Designing a nanobody against a barstar family protein

The target is a barstar family protein from Erysipelothrix sp.

Target sequence: MSKFVYVLNGKVMKSKKQTHIYLKERFDFPDYYGHNLDALFDMLTGYNDSTKLNIVLIYTDDLIINQPEYGEQLIITLMEASLANDKIQLKISPQKSKSII

Starting nanobody, numbered sequentially along the chain: QVKLQQSGGGLVQPGGSLRLSCAASESLSGIYITGWYRQAPGNQRELVATIGSGGSTRYADSVKGRFTISRDNAKNTVYLQMNNLEPGDTAVYYCNLFWISRDSDSQLYWGQGTQVTVSS

Folding the sequences together gives this model.
């Protein structure tokens, strides 16, 4: 599996705070990361490497159960980042993805 | 494959109104995000408005208070009500659908585009 595939687990993200702690760790964001959706968008749209970054969000049903409003806002943010930066590819699955990449 | 059929658009004077429609060829269930983007010649495509299956909305700052996105689930149609139109709103408007069906990974679909022209 490529080191540029980031699997995000919807079961872990149970609150706004836990979500951004998790994302900061998974993406290895710098300490100045703002821990909000605008900061996430800025980090992803600023990604500029020759290799595309593949984001795979799994257990999205659990994310929405845990955070009905914020989980949807997170999905919107990820989708918009991928549309704004062609270096970001996004795949989202309600449960475990049958294929990662 | 889901097809998105757009309707509406056209020529309107500044201050006027238009309503765009985007009908999906299938009934939608599960998690989805649908909305509108626009592109003027020589510019990058930009967000106008989105709405999620759970009701969350997002608007570009430039259209807040003038545009309203809404969804009719029975018709599988998303609408963009555009009021108080300005020449800067002139663009090709595209709807899209980002759909996470129950047993498959997410899919992204785009409508064919419709021209909106705001000119006196």
């Amino acid at each position: 599996m490529s080191k540029f595939v980031y699997v995000l687990n919807g079961k872990v993200m149970k609150s706004k705070k836990q979500t951004h702690i998790y994302l900061k760790e998974r993406f290895d964001f710098p300490d100045y990361y703002g821990h909000n959706l605008d900061a996430l968008f800025d980090m992803l749209t600023g990604y500029n490497d020759s290799t595309k970054l593949n984001i795979v969000l799994i257990y999205t049903d659990d994310l929405i159960i845990n955070q009905p409003e914020y989980g949807e806002q997170l999905i919107i943010t990820l989708m918009e980042a991928s549309l704004a930066n062609d270096k970001i590819q996004l795949k989202i699955s309600p449960q475990k993805s049958k294929s990662i990449i | 494959q889901v097809k998105l059929q757009q309707s509406g658009g056209g020529l309107v004077q500044p201050g006027g109104s238009l309503r765009l429609s985007c009908a999906a060829s299938e009934s939608l269930s599960g998690i989805y995000i649908t909305g509108w983007y626009r592109q003027a010649p020589g510019n990058q495509r930009e967000l106008v408005a989105t709405i999620g299956s759970g009701g969350s909305t997002r608007y570009a700052d430039s259209v807040k208070g003038r545009f309203t996105i809404s969804r009719d689930n029975a018709k599988n149609t998303v609408y963009l009500q555009m009021n108080n139109l300005e020449p800067g709103d002139t663009a090709v408007y595209y709807c899209n659908l980002f759909w996470i069906s129950r047993d498959s990974d997410s899919q992204l679909y785009w409508g064919q585009g419709t021209q909106v022209t705001v000119s006196s």

All structures and outcomes here are computed predictions, untested by experiment.

Round 1. Problem: What happens when the nanobody takes p.Ser56Ala in CDR2, with p.Ser101Tyr, p.Asp105Glu and p.Ser106Gly in CDR3? Solution: The set is predicted to impair binding. Ala56 loses serine's hydrogen bonding to target Glu72, and Gly106 loses the backbone pairing with target Ile92. Glu105 keeps the salt bridge to target Lys91 but not the bonds to Ser93 and Ser97, and the binder shifts. Any of these losses might contribute. The starting design remains the parent sequence, the best so far, on which the next substitutions are made.

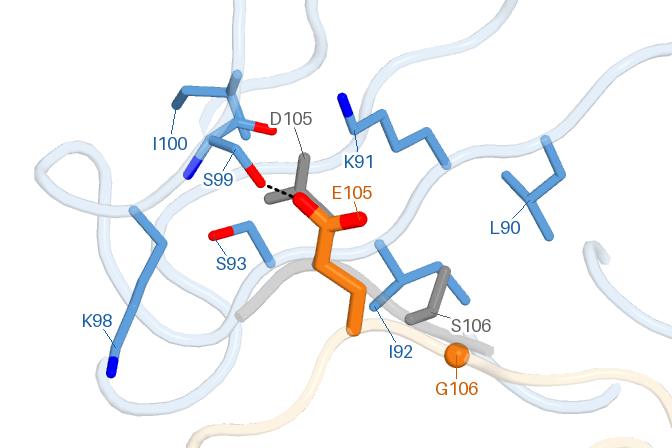
Substitutions p.Asp105Glu and p.Ser106Gly, with old side chains gray, new ones orange, and target residues, including Lys91, Ile92 and Ser93, blue. Only one of the repeated predictions is pictured each time, with dashes for its possible hydrogen bonds; the text counts only contacts that most of the models share.

Round 2. Problem: How does the binder fare with p.Ile31Phe in CDR1 and p.Phe98Ile, p.Arg102Gly and p.Ser106Ala in CDR3? Solution: Predicted binding is greatly impaired, and no reliable arrangement of the complex emerges. In the parent sequence, Ile31 rests against target Thr60 and Ile64, Phe98 against target Met79, Leu90 and Ile92, and Ser106 bonds to that same Ile92. Disturbing these supports together may be too much.

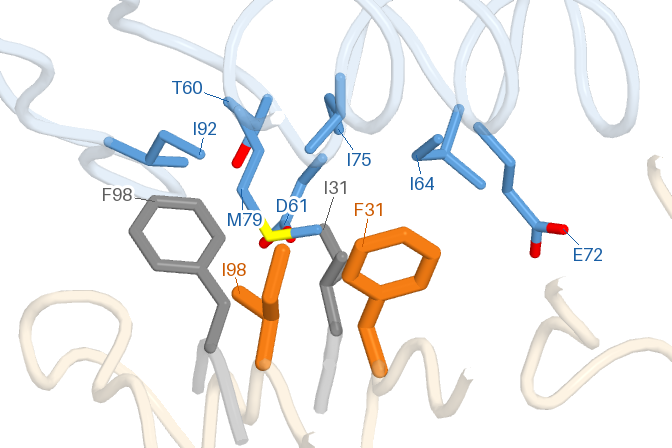
Substitutions p.Ile31Phe and p.Phe98Ile, with target residues including Thr60, Ile64, Met79 and Ile92.

Round 3. Problem: What do p.Ser53Val and p.Gly54Pro do in CDR2? Solution: They leave predicted binding about the same, and the parent sequence stays. Both positions give up backbone hydrogen bonding to target Glu72. As the binder shifts, its Ile31 moves from target Thr60 and Ile64 to Glu72, Ile75 and Ile76, which may compensate.

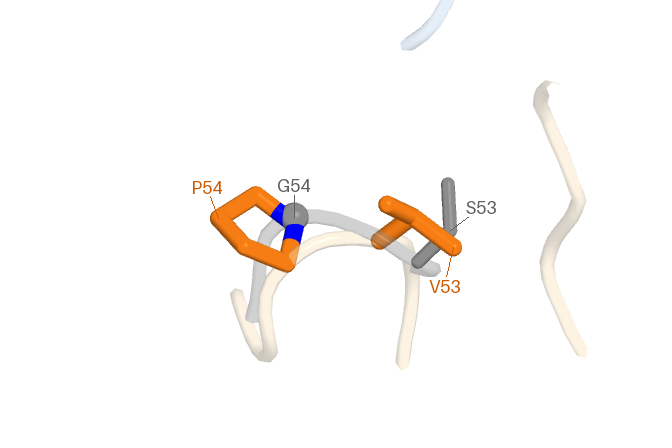
Substitutions p.Ser53Val and p.Gly54Pro, with the old binder overlaid on the new pose.

Round 4. Problem: What comes of p.Arg58Lys, which exchanges one positive side chain for another in CDR2? Solution: This substitution is predicted to improve binding, and it enters the parent sequence. Arg58 lies against target Ile76, whereas the slimmer lysine only grazes Ile76 and Glu80. These contacts do not explain the gain.

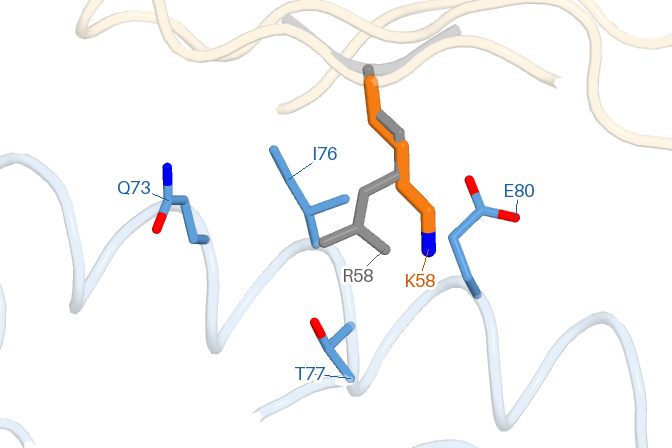
Substitution p.Arg58Lys beside target Gln73, Ile76, Thr77 and Glu80.

Round 5. Problem: Suppose neighbouring CDR3 side chains shrink, through p.Trp99Phe and p.Ile100Val. What follows? Solution: The pair is predicted to impair binding and is dropped. Binder position 99 has no lasting target contact before or after, and Val100 meets target Ile92, Ser93 and Pro94 just as isoleucine does. With the partners unchanged, the cause is unclear.

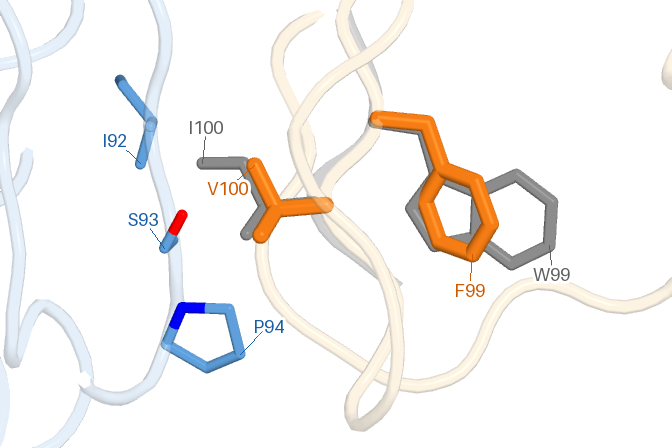
Substitutions p.Ile100Val and p.Trp99Phe near target Ile92, Ser93 and Pro94.

Round 6. Problem: What is the effect of removing a CDR3 charge with p.Asp103Gly? Solution: It is predicted to impair binding severely. Asp103 has no stable hold on the target, yet with glycine the binder can no longer be placed reliably. Lost side-chain contacts cannot account for this. Glycine allows much more backbone freedom, so perhaps the loop loses a shape it needs.

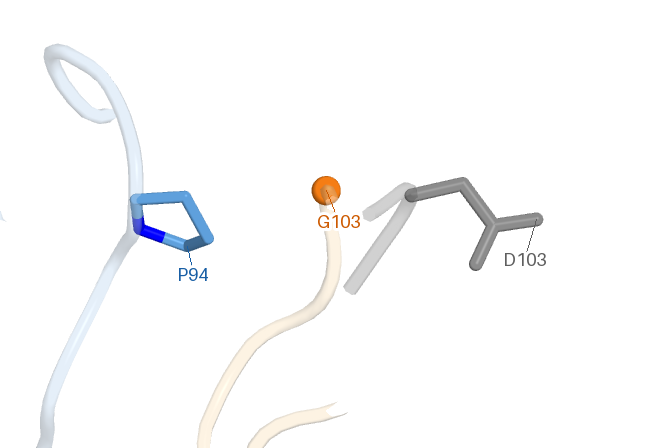
Substitution p.Asp103Gly near target Pro94.

Round 7. Problem: How does a polar side chain fare late in CDR3, with p.Leu108Gln? Solution: Binding is sharply impaired in the prediction. Leu108 only brushes target Leu83, and Gln108 only brushes target Met79. Elsewhere, binder Lys58 gains a salt bridge to target Glu80, but binder Tyr37 loses its hydrogen bond to that residue and binder Ile33 leaves target Met79. The cost may therefore be indirect.

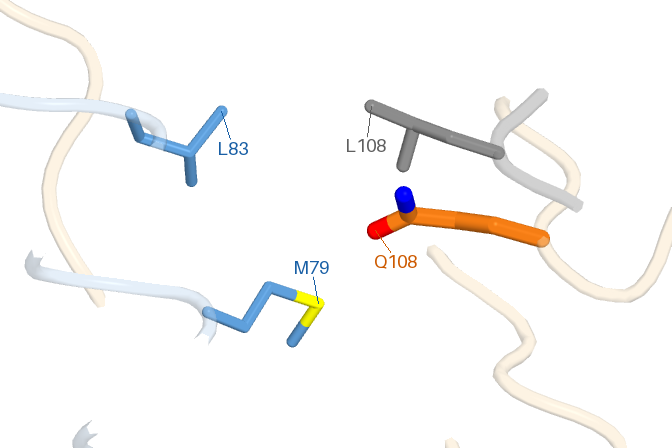
Substitution p.Leu108Gln with target Met79 and Leu83.

Round 8. Problem: What if p.Ser53Asn and p.Lys58Arg in CDR2 accompany p.Phe98His and p.Leu108Val in CDR3? Solution: Together they are predicted to impair binding greatly. In a shifted pose, Arg58 forms salt bridges with target Asp38 and Glu80, and Asn53 bonds to target Glu72. However, His98 keeps target Met79 while losing Leu90 and Ile92, and Val108 makes no lasting contact. The new polar contacts apparently cannot make up for the lost nonpolar packing.

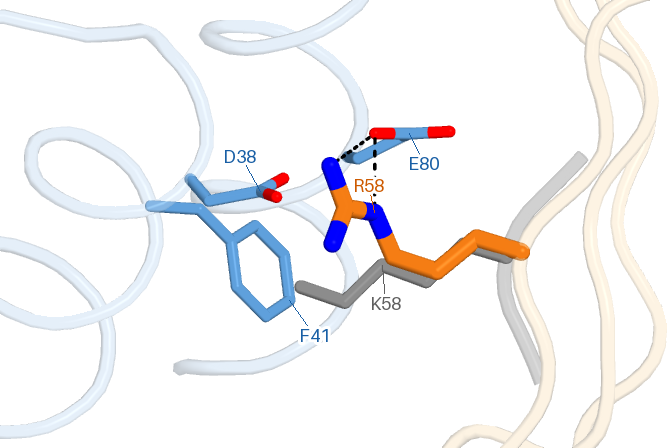
Substitution p.Lys58Arg near target Asp38, Phe41 and Glu80, with the old binder overlaid on the new pose.

Round 9. Problem: What does p.Phe98Lys do alone in CDR3? Solution: It severely impairs predicted binding, leaving no trustworthy model of the complex. The Phe98 ring sits against target Met79, Leu90 and Ile92. These nonpolar side chains offer nothing to balance a charge, which probably makes lysine costly to bury.

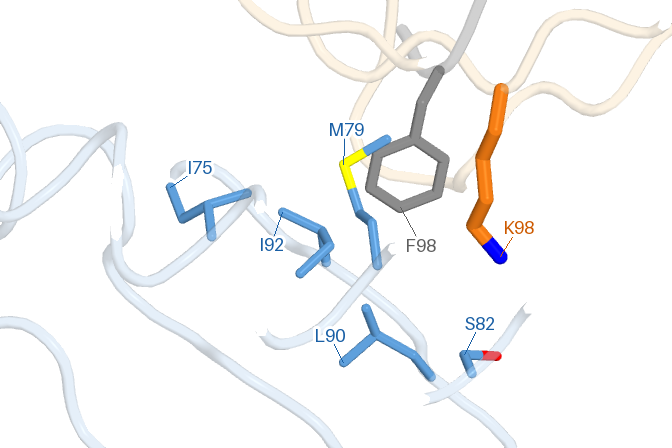
Substitution p.Phe98Lys among target residues including Met79, Leu90 and Ile92.

Round 10. Problem: What results from p.Gly52His and p.Lys58Arg in CDR2, plus p.Ile100Thr and p.Arg102Leu in CDR3? Solution: The combination is predicted to improve binding and becomes the parent sequence. His52 reaches target Ile76, where glycine only skims Glu72, and Arg58 forms a salt bridge with target Glu80. Thr100 keeps target Ile92 and trades Ser93 and Pro94 for Met79. Leu102 settles against target Asp61 and Ile64, whereas arginine hardly reaches Pro94. The binder shifts, bringing its Ile31 onto target Glu72, Ile75 and Ile76. Better coverage of the helical surface may be the reason, but no single substitution can take the credit.

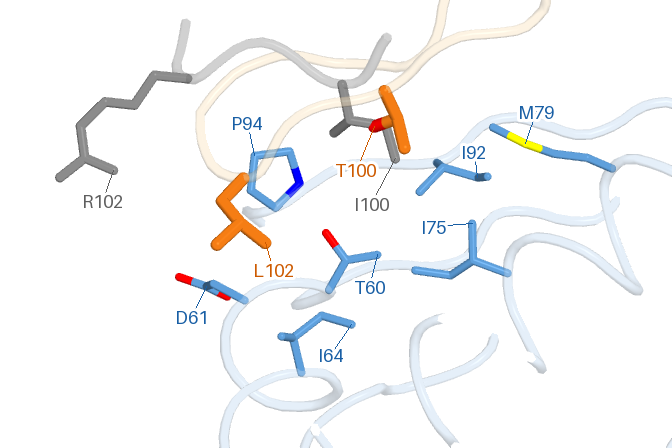
Substitutions p.Ile100Thr and p.Arg102Leu, with target residues including Asp61, Ile64, Met79 and Ile92.

Round 11. Problem: How do larger side chains fare, with p.Ile31Trp in CDR1 and p.Ser106Gln in CDR3? Solution: The prediction is strongly impaired binding. Trp31 gains target Ile64 but loses Ile76, and Gln106 gives up serine's hydrogen bonding and packing with target Ile92. The pose shifts, and binder Asp105 loses its bond to target Ser93. CDR3 seems to loosen from the target strand, though either substitution could be responsible.

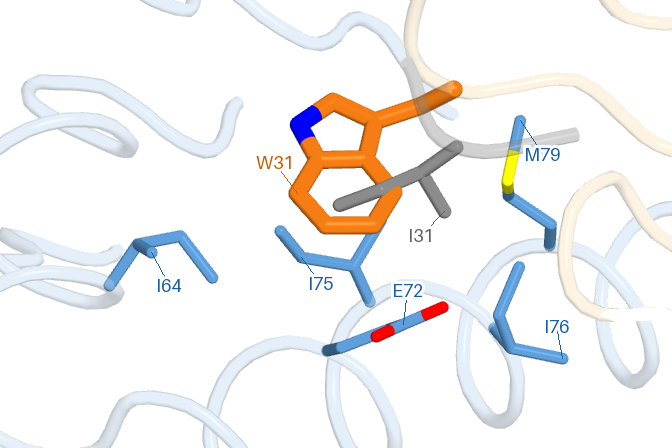
Substitution p.Ile31Trp, with target residues including Ile64, Glu72, Ile75 and Ile76.

Round 12. Problem: What happens with p.Asn96Gly and p.Phe98Tyr in CDR3? Solution: This pair is predicted to impair binding greatly. Tyr98 retains the ring's contacts with target Met79, Leu83 and Leu90, and adds a hydrogen bond to the Leu90 backbone. Gly96 loses a faint contact with target Leu83, and binder Thr100 leaves target Met79. The contacts give no clear explanation, although burying a hydroxyl or loosening the backbone could be costly.

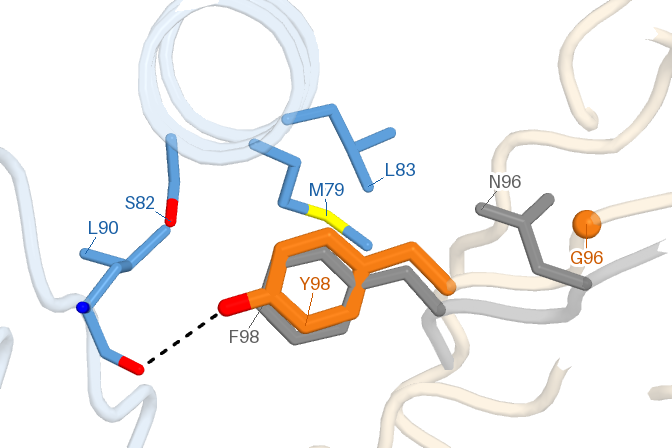
Substitutions p.Phe98Tyr and p.Asn96Gly beside target Met79, Ser82, Leu83 and Leu90.

Round 13. Problem: What if the same CDR3 ring gives way to a small nonpolar group, through p.Phe98Val? Solution: Predicted binding is heavily impaired. Val98 still meets target Met79 and Leu83 but no longer reaches Leu90. Binder Leu47 gains contact with target Leu83 and Ala84, while binder Thr100, Leu102 and Leu108 lose some packing. Since this substitution comes alone, it suggests that position 98 needs size and shape as well as nonpolar character.

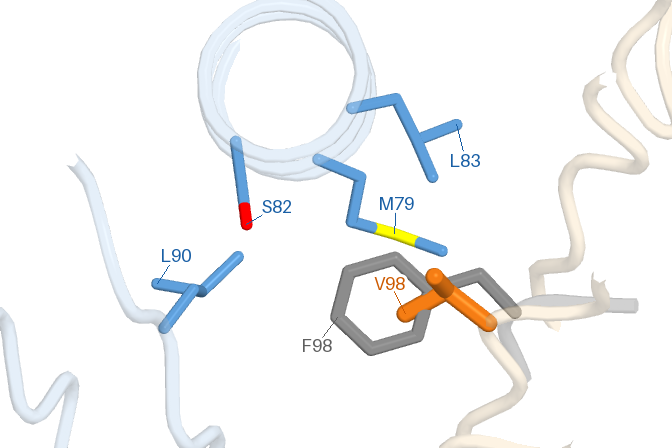
Substitution p.Phe98Val beside target Met79, Ser82, Leu83 and Leu90.

Round 14. Problem: What does a long, charged side chain do early in CDR3, with p.Asn96Arg? Solution: Predicted binding is essentially unchanged, and the substitution is not kept. Arg96 lies against target Leu83, which asparagine only grazes. Meanwhile, binder Thr100 leaves target Met79 and binder Leu102 leaves target Asp61, so gains and losses may cancel.

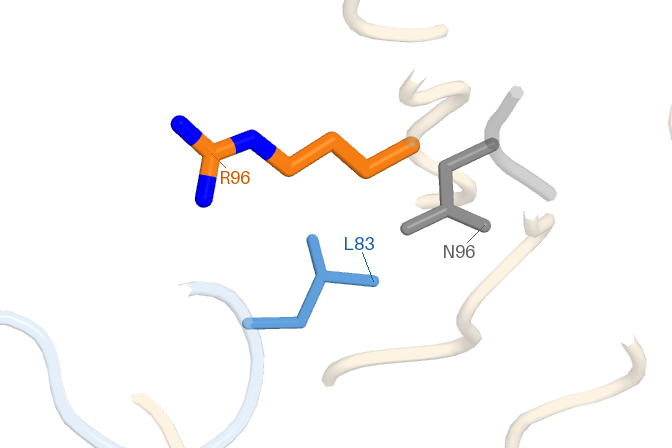
Substitution p.Asn96Arg next to target Leu83.

Round 15. Problem: How does the binder respond to p.Ile33Leu in CDR1, p.Arg58Lys in CDR2, and p.Phe98Tyr and p.Ser106Trp in CDR3? Solution: These are predicted to impair binding severely. Lys58 preserves the salt bridge to target Glu80. Trp106 preserves the backbone pairing with target Ile92, though not serine's side-chain bond. Leu33 loses target Leu83, Tyr98 loses target Leu90, and binder Thr100 leaves target Met79 and Ile92. Poorer nonpolar packing is a plausible cause, but the blame cannot be divided.

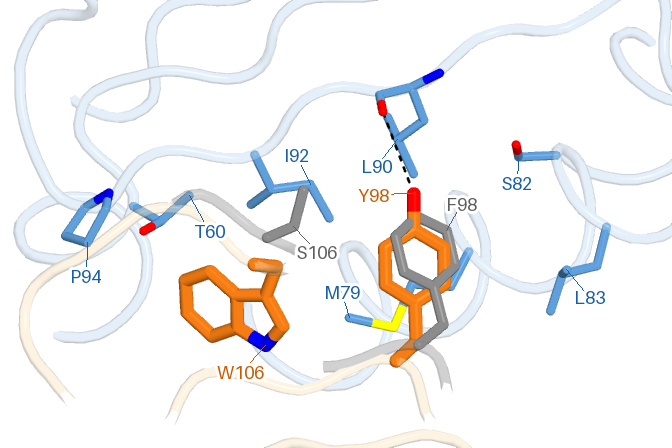
Substitutions p.Ser106Trp and p.Phe98Tyr, with target residues including Met79, Leu83, Leu90 and Ile92.

Round 16. Problem: What comes of p.Asn96Glu, p.Phe98Gly, p.Ser104Ile and p.Ser106Arg, all in CDR3? Solution: They greatly impair predicted binding, and the binder's placement becomes uncertain. Asn96 and Ser104 touch the target only lightly in the parent sequence. Removing the Phe98 ring and the Ser106 hydroxyl is the likelier cause, though neither is isolated here.

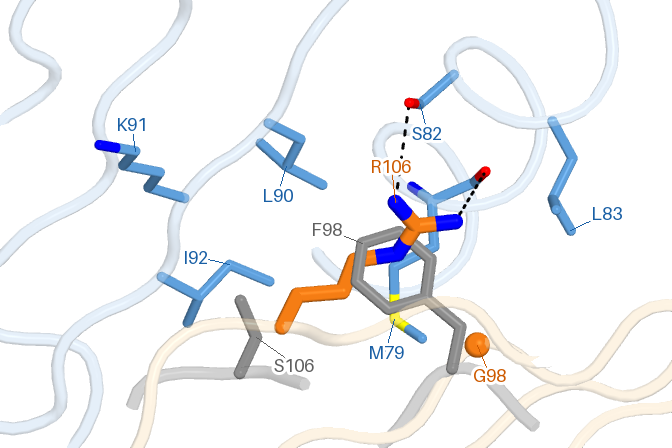
Substitutions p.Ser106Arg and p.Phe98Gly, with target residues including Met79, Leu90, Lys91 and Ile92.

Round 17. Problem: What does p.Ser106Asp do by itself in CDR3? Solution: It is predicted to impair binding, so serine stays. Asp106 loses the hydrogen bonding and packing with target Ile92. Binder Gln107 picks up a bond to that residue's backbone, but binder Asp105 lets go of target Ser93. A small hydroxyl probably suits this strand because it can donate a hydrogen bond, which a carboxylate cannot.

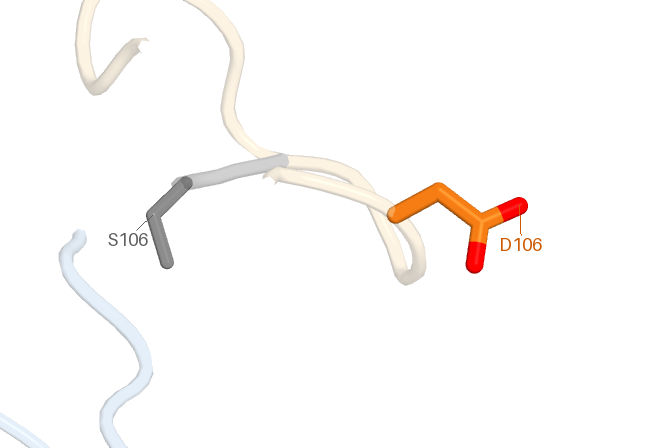
Substitution p.Ser106Asp, with the old binder overlaid on the new pose.

Round 18. Problem: What follows from p.Ile33Val in CDR1 and p.His52Asn in CDR2? Solution: Binding is predicted to improve, and both join the parent sequence. Val33 gives up target Ile76 but keeps Met79, Glu80 and Leu83. Asn52 holds target Ile76 as histidine does, and adds a hydrogen bond to Glu80. In the framework, Tyr37 gains packing and a hydrogen bond with target Leu83, and Leu47 meets target Ala84. The smaller side chains may let this face settle closer, though their separate effects are unknown.

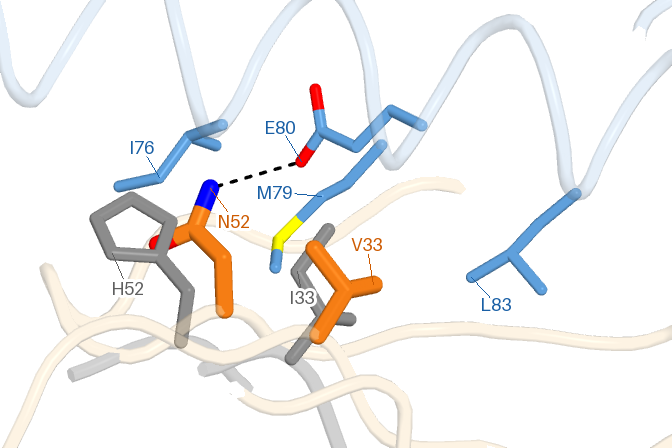
Substitutions p.Ile33Val and p.His52Asn with target Ile76, Met79, Glu80 and Leu83.

The best design overall comes from round 18 and is predicted to bind far better than the start. It carries p.Ile33Val, p.Gly52Asn, p.Ile100Thr and p.Arg102Leu, with position 58 back at arginine.

Final sequence: QVKLQQSGGGLVQPGGSLRLSCAASESLSGIYVTGWYRQAPGNQRELVATINSGGSTRYADSVKGRFTISRDNAKNTVYLQMNNLEPGDTAVYYCNLFWTSLDSDSQLYWGQGTQVTVSS

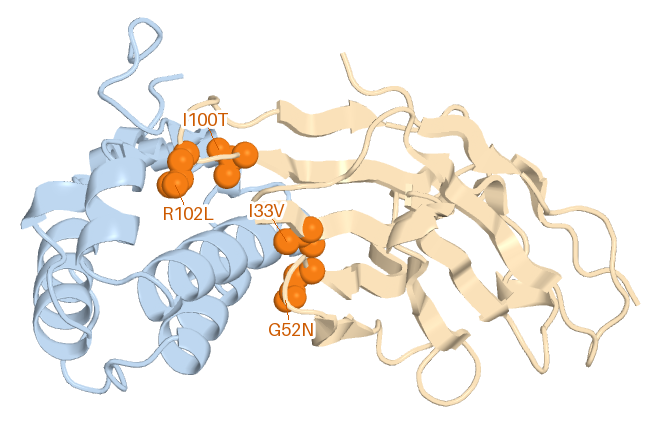
The whole final complex, with the target pale blue, the binder pale orange, and side chains that differ from the start as orange spheres.

What, then, does this target want? The predictions favor nonpolar cover for its Ile75, Ile76, Met79, Leu83 and Leu90, supplied by binder Ile31, Val33 and especially Phe98. Every design that replaces this phenylalanine is predicted to bind far worse, although only lysine and valine are tried alone. Along the target strand, they favor a small serine at binder position 106, bonded to the backbone of target Ile92, with binder Asp105 reaching target Ser93.

Around this core, the favored design meets target Glu80 with an amide at position 52 and a positive charge at 58, where the choice of arginine or lysine may depend on context. It places a compact Thr100 against target Met79 and Ile92, a nonpolar Leu102 against target Ile64, and framework Tyr37 and Leu47 against target Leu83 and Ala84. The retained substitutions are supported only in groups.

The predictions disfavor a charged or small residue at binder position 98, aspartate at 106, glycine at 103 and glutamine at 108. The last two show that a residue with little target contact is not necessarily free to change.